Mutations in a minibinder against the thioesterase THEM4

The target is acyl-coenzyme A thioesterase THEM4 from a Poribacteria bacterium: MWVDNNNCFACGKKNPIGLRLDIQTVEVEHPDEDGAHLLVRTECTPPVHFQGWADVIHGGIISTLLDEVITYVALAHFGGPAVTAQLDIRFKQPAPVGSKLLVTGRPINCSRRLVQAMAQIKLEDGTVVAEATGKCLKAEGVL

The starting minibinder, which serves as the first template, is: SLENYSEEDKKIIKEMRELLDEAREIAYELDSQKAKERVMAHQLLFMNAVKSSSEERKKVFERIKKLLAKLKAQ

Computed backbone of the complex, before any changes:
Amino acid sequence: MWVDNNNCFACGKKNPIGLRLDIQTVEVEHPDEDGAHLLVRTECTPPVHFQGWADVIHGGIISTLLDEVITYVALAHFGGPAVTAQLDIRFKQPAPVGSKLLVTGRPINCSRRLVQAMAQIKLEDGTVVAEATGKCLKAEGVL
Amino acid sequence: SLENYSEEDKKIIKEMRELLDEAREIAYELDSQKAKERVMAHQLLFMNAVKSSSEERKKVFERIKKLLAKLKAQ
């Protein structure tokens, strides 16, 4: 049984050393609702204690951000817990500590037990820091 | 867990979850990616609303009811 106790390193509000991400969705408001696309997003400005090499955000933090938005796509699809089975990351540009990171995720393919999703991290100026694809499996539990 | 919620709040949360489960099944039956994504967006609204005020939860509940009605009309 997979349980959320609000101590997730990425989105948990009770985790004193976590990122405490606010995960949002983009909704397209149309009378017909045609053409709407799901986009999961958050933003984060990691301070110096999340660095890897001097003044550069640790790749593990970048990986955590990508995994979190991909996982949220899966949570949204299953209406319940999901576990990441595979995460394939391309690190494209280093991100300096203190940079505001814009993190997005979207579905690629969704079935009853498997979600494939993609994620991207950009700086405010549009520089792509990293991209990922992932596969999430449905898990037992209640959201 | 729901142990720290009022009985009224527990009821509305459970009802929202049930409506979303029904909506999700209809989206699968329609075999429509647009319908699935619309349900997914409302699932995320629900997840945030659980951690929010009772007033915010009621607003999201109304949106979920509207979603389900639209899906049933297709």
């Amino acid at each position: 049984m997979w349980v959320d106790n609000n101590n997730c390193f990425a989105c948990g509000k009770k985790n004193p050393i976590g990122l405490r991400l606010d995960i949002q969705t983009v909704e397209v408001e149309h009378p017909d609702e045609d053409g709407a696309h799901l986009l999961v997003r958050t933003e984060c400005t990691p301070p110096v204690h999340f660095q890897g090499w001097a003044d550069v955000i640790h790749g593990g933090i970048i990986s955590t951000l990508l995994d979190e938005v991909i996982t949220y796509v899966a949570l949204a699809h299953f209406g319940g817990p999901a576990v990441t089975a595979q995460l394939d990351i391309r690190f494209k540009q280093p991100a300096p500590v203190g940079s505001k990171l814009l993190v997005t995720g979207r579905p690629i393919n969704c079935s009853r037990r498997l979600v494939q999703a993609m994620a991207q991290i950009k700086l405010e100026d549009g520089t792509v820091v990293a991209e990922a694809t992932g596969k999430c499996l449905k898990a037992e539990g209640v959201l | 867990s729901l142990e720290n919620y009022s009985e009224e709040d527990k009821k509305i949360i459970k009802e929202m979850r049930e409506l979303l489960d029904e909506a999700r099944e209809i989206a699968y039956e329609l075999d429509s990616q647009k319908a699935k994504e619309r349900v997914m967006a409302h699932q995320l609204l629900f997840m945030n609303a659980v951690k929010s005020s009772s007033e915010e939860r009621k607003k999201v509940f109304e949106r979920i009811k509207k979603l389900l009605a639209k899906l049933k009309a297709q």

All structures and binding effects described here are computed and would need confirming by experiment.

After E37Y, M40Y and L71M in the first trial, the binder is predicted to bind far more loosely. In the template, E37 hydrogen-bonds to the backbone of target L38, M40 nestles among target L38, V73, A76, H77 and P107, and L71 makes no lasting contact. The variant cannot be placed reliably, so the cause is unresolved.

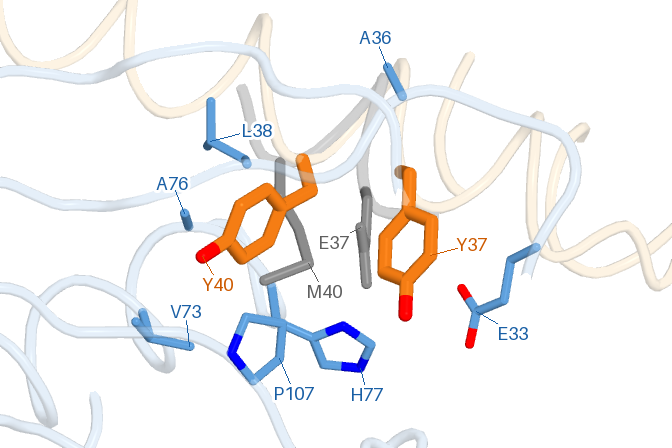
M40Y and E37Y near target L38, V73 and P107, with old side chains gray, new ones orange and target residues blue. Here and below, any dashes link polar atoms that lie close in one sampled model; only those that persist from model to model count as bonds in the text.

In the R24Y, E37Y and K51R variant, predicted recognition of the target is far poorer. Template R24, on helix 1, hydrogen-bonds to the backbone of target H77 and leans on F78, whereas K51 only grazes the target. No dependable complex emerges to show which mutation matters.

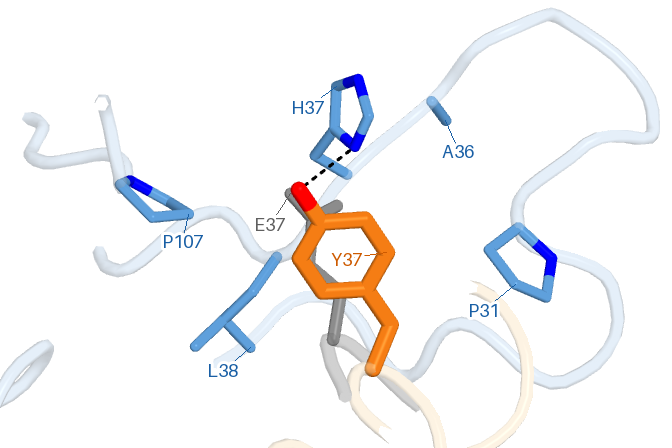
E37Y near target H37, L38 and P107.

With Y28E, M40Y and L45Y, computed binding comes out much weaker than for the template. Y28E removes a ring that lies against target H77 and R112, a plausible cost, although the variant's position is too uncertain to confirm it.

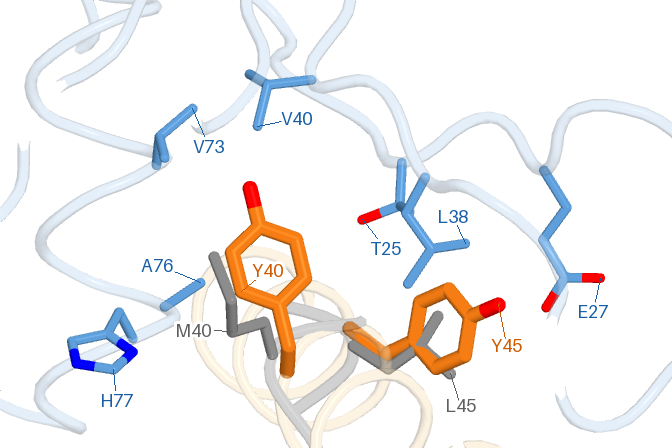
M40Y and L45Y near target T25, L38 and A76.

Scoring R17E, L44F and L45V predicts poorer binding. F44 reaches target V40 and Y72 as well as the leucine's partners, T25 and A76, but E17 loses the arginine's hold on target V142 and L143, and binder M47 leaves target L75. These losses may outweigh the added packing.

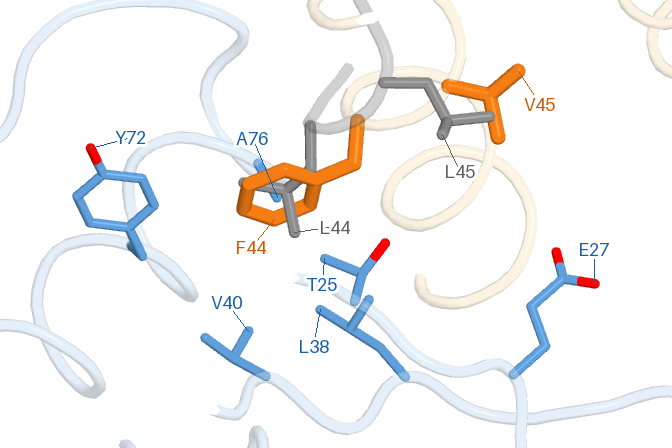
L44F and L45V near target T25, V40 and Y72.

There is reason to expect that E37M, M40F and Q43N make binding much weaker. All three alter contacting residues on helix 2, including Q43, which rests on target A76 and G79. Without a credible bound structure, the contacts offer no explanation.

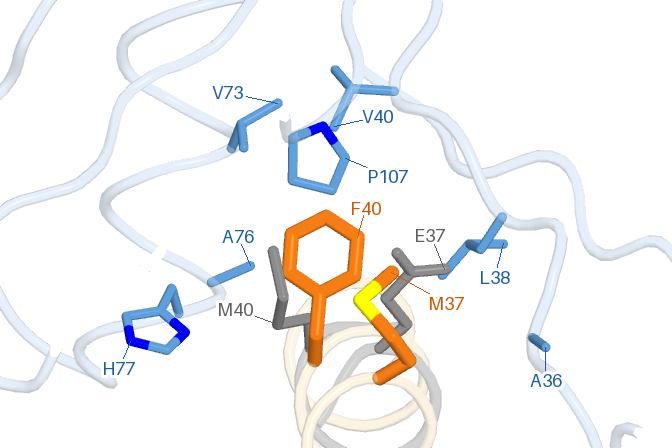
M40F and E37M near target L38, V73 and P107.

With K36M, M40Y and Q43N, predicted binding goes up. M36 settles against target H77 and C110, where lysine only brushed C110. Y40 keeps much of the methionine's packing and hydrogen-bonds to the backbone of target L38, while the shorter N43 bonds to that of target A76. Binder Q33 also engages target N109, although binder R17 and E37 lose their backbone bonds. This variant becomes the template. Since M40Y also appears in two unfavorable variants, its effect probably depends on the accompanying mutations.

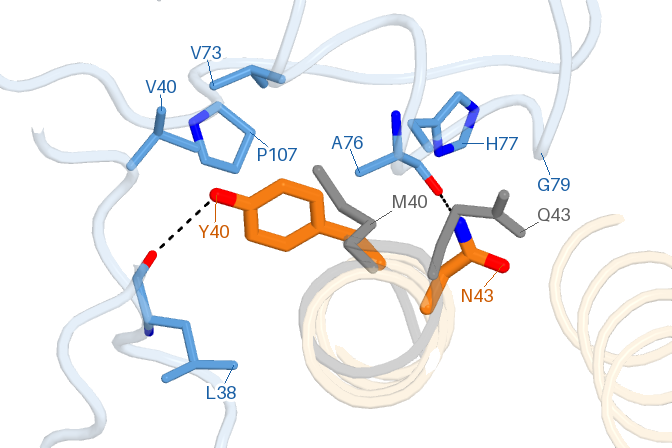
M40Y and Q43N near target L38, A76 and H77.

After R38K, L44H and N48S, the binder is expected to bind far more loosely. Template L44 lies in a largely nonpolar patch of target T25, L38, V40, Y72 and A76, and N48 hydrogen-bonds to target T25. Polar histidine may suit that patch badly, but the variant has no trustworthy placement.

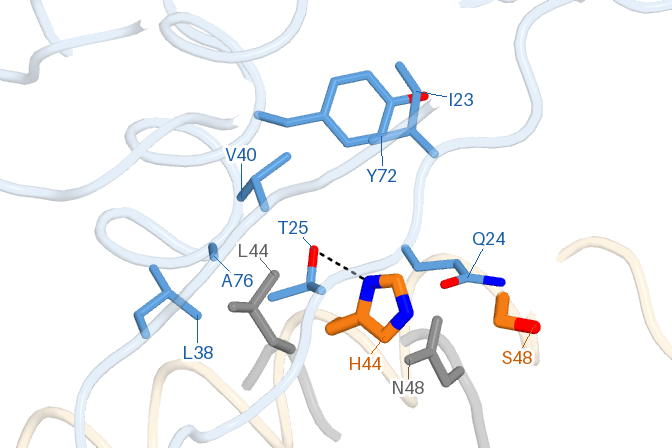
L44H and N48S near target T25, V40 and Y72.

In the R24D, A41W and N48M variant, modelled recognition is much poorer. The hydrogen-bonding side chains of R24 and N48 are gone, and tryptophan replaces a small residue lying against target L38. Crowding is possible, though the bound arrangement remains uncertain.

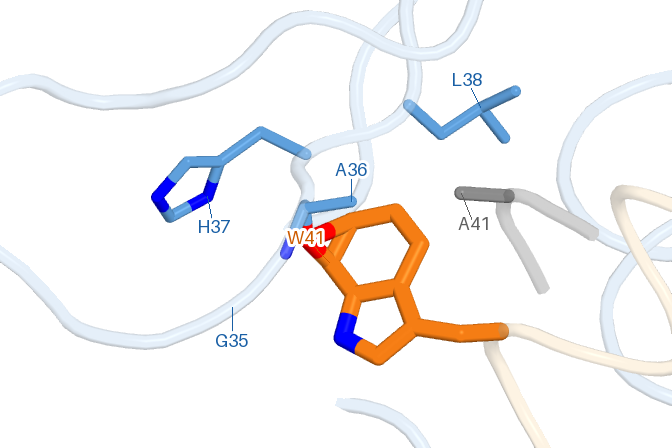
A41W near target A36, H37 and L38.

With R24T, E37V and L44K, predicted binding comes out weaker than for the template. The binder sits differently: V37 meets target Y72, L75 and A76, K44 trades the leucine's packing for a salt bridge to target E27, and T24 keeps none of the arginine's contacts. The new interactions apparently fail to compensate.

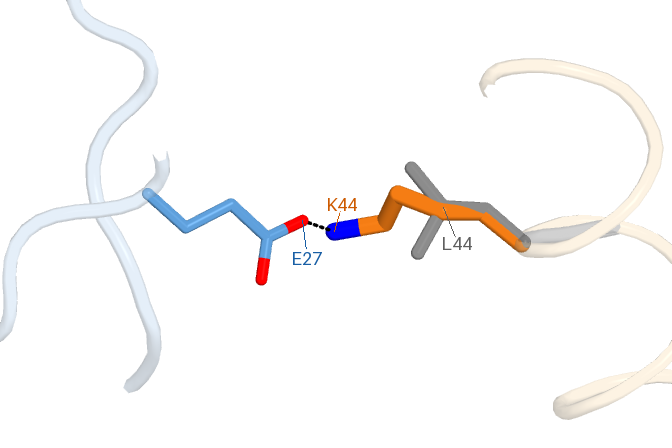
L44K near target E27, with the template superimposed on the variant.

Scoring E37Y, A41V and N43S predicts far better binding. Where E37 had no stable partner, Y37 lies against target H37 and P107 and hydrogen-bonds to the histidine. V41 extends the alanine's contact with target L38 to A36, and S43 preserves the bond to the backbone of target A76, though Y40 loses its bond to target L38. Fuller packing along helix 2 may explain the gain, which cannot be assigned to one mutation. All three are carried into the template.

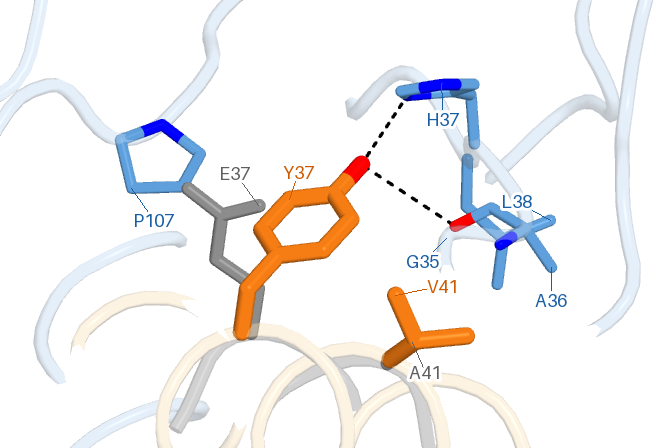
E37Y and A41V near target A36, H37, L38 and P107.

There is reason to expect that Y40R, V41S and A69E leave binding about the same. The binder shifts, with R40 still lying along target A76, H77 and P107 and now hydrogen-bonding to H77. S41 exchanges the valine's packing for a bond to target T25, and position 69 stays out of contact. Arginine's long chain seems able to stand in for the ring here, but the template is retained.

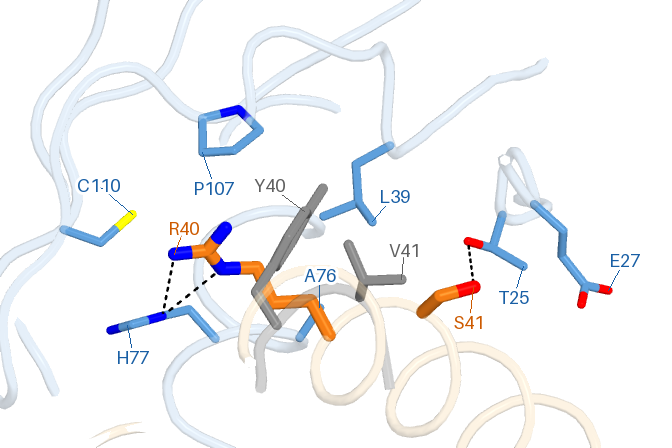
Y40R and V41S near target T25, H77 and P107.

With R17T, E25I and R38N, computed binding goes down. I25 cannot form the glutamate's salt bridge to target R112, and N38 only skims target D34, which arginine held by both charge and a backbone hydrogen bond. As binder R17 was already marginal, the lost charge pairs are the likelier cause.

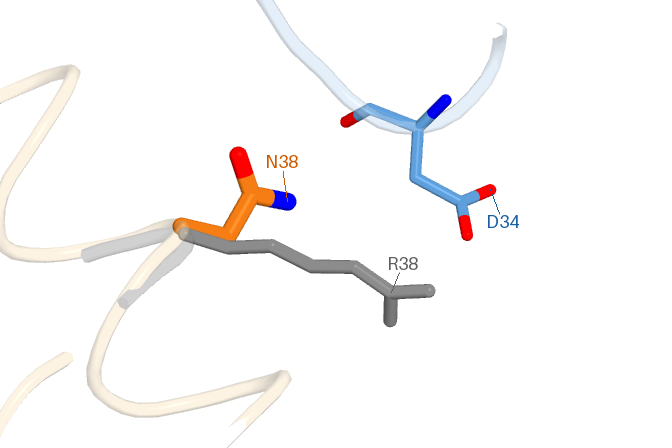
R38N near target D34.

After R17K, E25M and Y37L, the binder is predicted to bind far more loosely. K17 remains peripheral, M25 gives up the salt bridge to target R112, and L37 loses target H37 and scarcely reaches P107. Binder Y28, Y40 and V41 also shed contacts. The preceding trial breaks the same bridge with a smaller penalty, which suggests that Y37 matters.

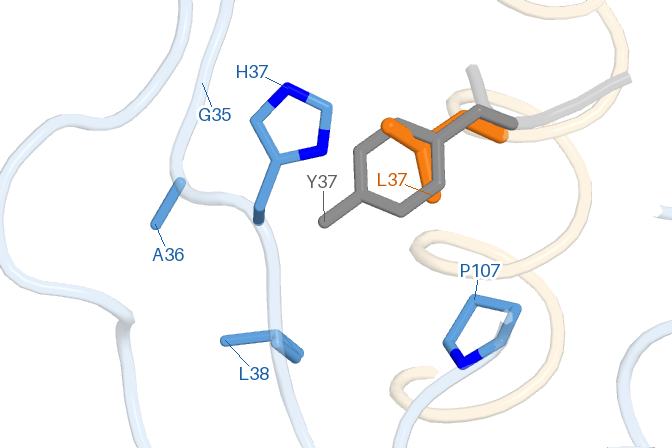
Y37L near target H37 and P107.

In the R38K, L45K and N48S variant, predicted recognition is poorer. K45 still touches target L38 as leucine did, but K38 lets go of target D34 and S48 of target T25. Positive charge alone thus seems insufficient at position 38, perhaps because lysine lacks arginine's reach and multiple hydrogen-bond donors.

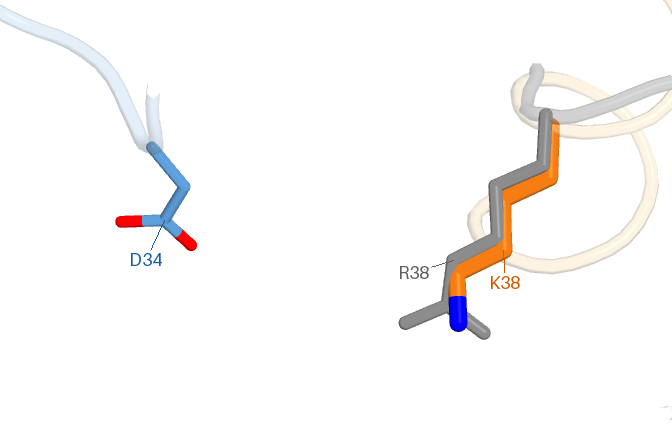
R38K near target D34.

With R24V, R38H and S43L, modelled binding comes out much weaker than for the template. The replaced side chains hydrogen-bond to the target backbone at H77, D34 and A76, respectively. Valine and leucine side chains cannot make such bonds, a possible cause, although no reliable structure shows the result.

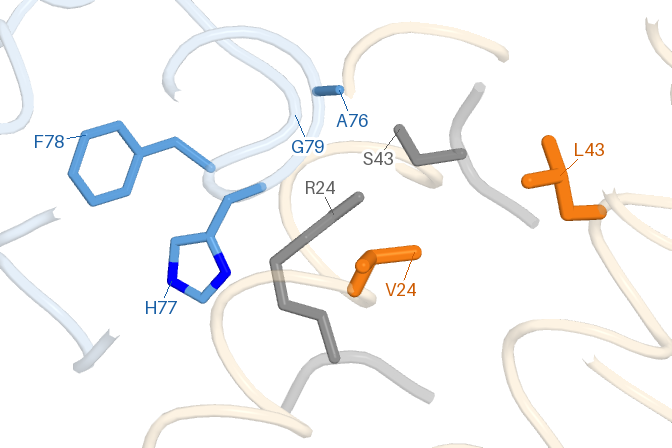
R24V and S43L near target A76, H77 and F78, with the variant superimposed on the template.

Scoring K34P, M36W and R38V predicts poorer binding. W36 keeps the methionine's partners and adds target R112, but binder Y28 loses target H77 and S111, possibly displaced by the bulky indole. Neither P34 nor V38 retains the contact with acidic target D34 that the basic residues made.

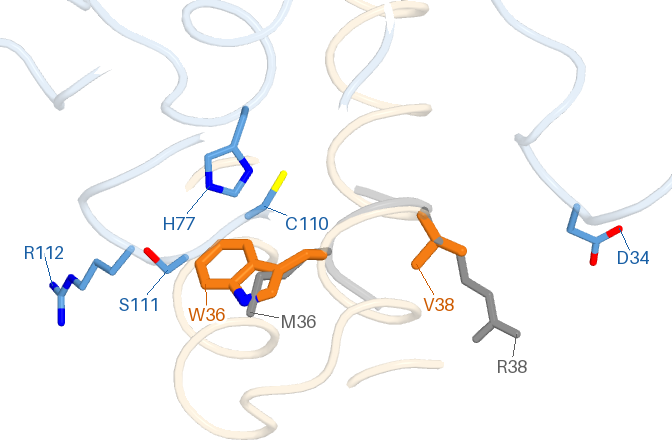
M36W and R38V near target D34, H77 and R112.

There is reason to expect that E25Q, Y28L and Y40W make binding much weaker. Q25 reduces the salt bridge with target R112 to a hydrogen bond, and L28 loses the tyrosine's hold on target H77. W40 packs more widely than tyrosine and bonds to the backbone of target V73, yet binder V41 and M47 lose target A36 and L75, respectively. A larger ring apparently cannot offset the losses around it.

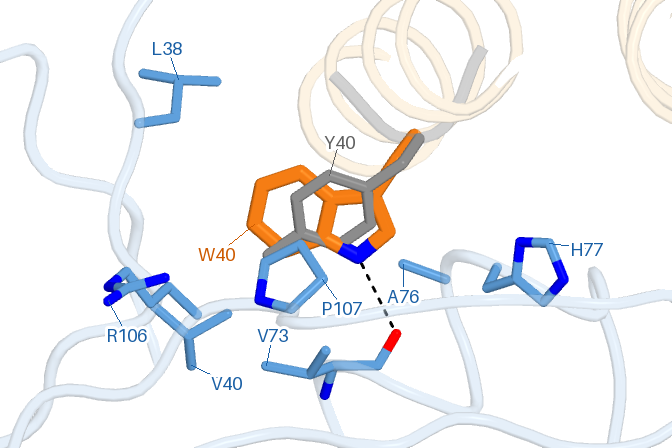
Y40W near target L38, V73, H77 and P107.

The best design comes from the tenth trial, carries K36M, E37Y, M40Y, A41V and Q43S, and is predicted to bind far better than the starting design: SLENYSEEDKKIIKEMRELLDEAREIAYELDSQKAMYRVYVHSLLFMNAVKSSSEERKKVFERIKKLLAKLKAQ

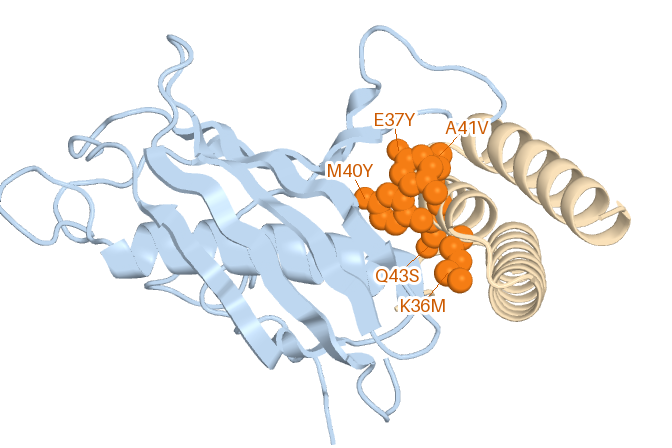
The final complex, with the target pale blue, the binder pale orange and side chains that differ from the start as orange spheres.

The predictions favor a binder whose helix 2 lays nonpolar and aromatic side chains along the target: methionine at 36 against target H77 and C110, tyrosine at 37 against target H37 and P107, and valine at 41, leucine at 44 and methionine at 47 across the surface around target L38, Y72 and A76. Position 40 suits tyrosine, although arginine is tolerated in one combination. Around this core they favor specific polar partners, with binder R24 and Y28 bonding to target H77, a small polar residue at 43 to the backbone of target A76, and N48 to target T25, while salt bridges join binder E25 to target R112 and binder R38 to target D34.

The predictions disfavor removing these polar anchors, placing polar residues at 44, replacing the tyrosine at 28 or 37 with leucine, and introducing tryptophan at 36, 40 or 41. Because every trial combines mutations, each preference for a single position remains an inference.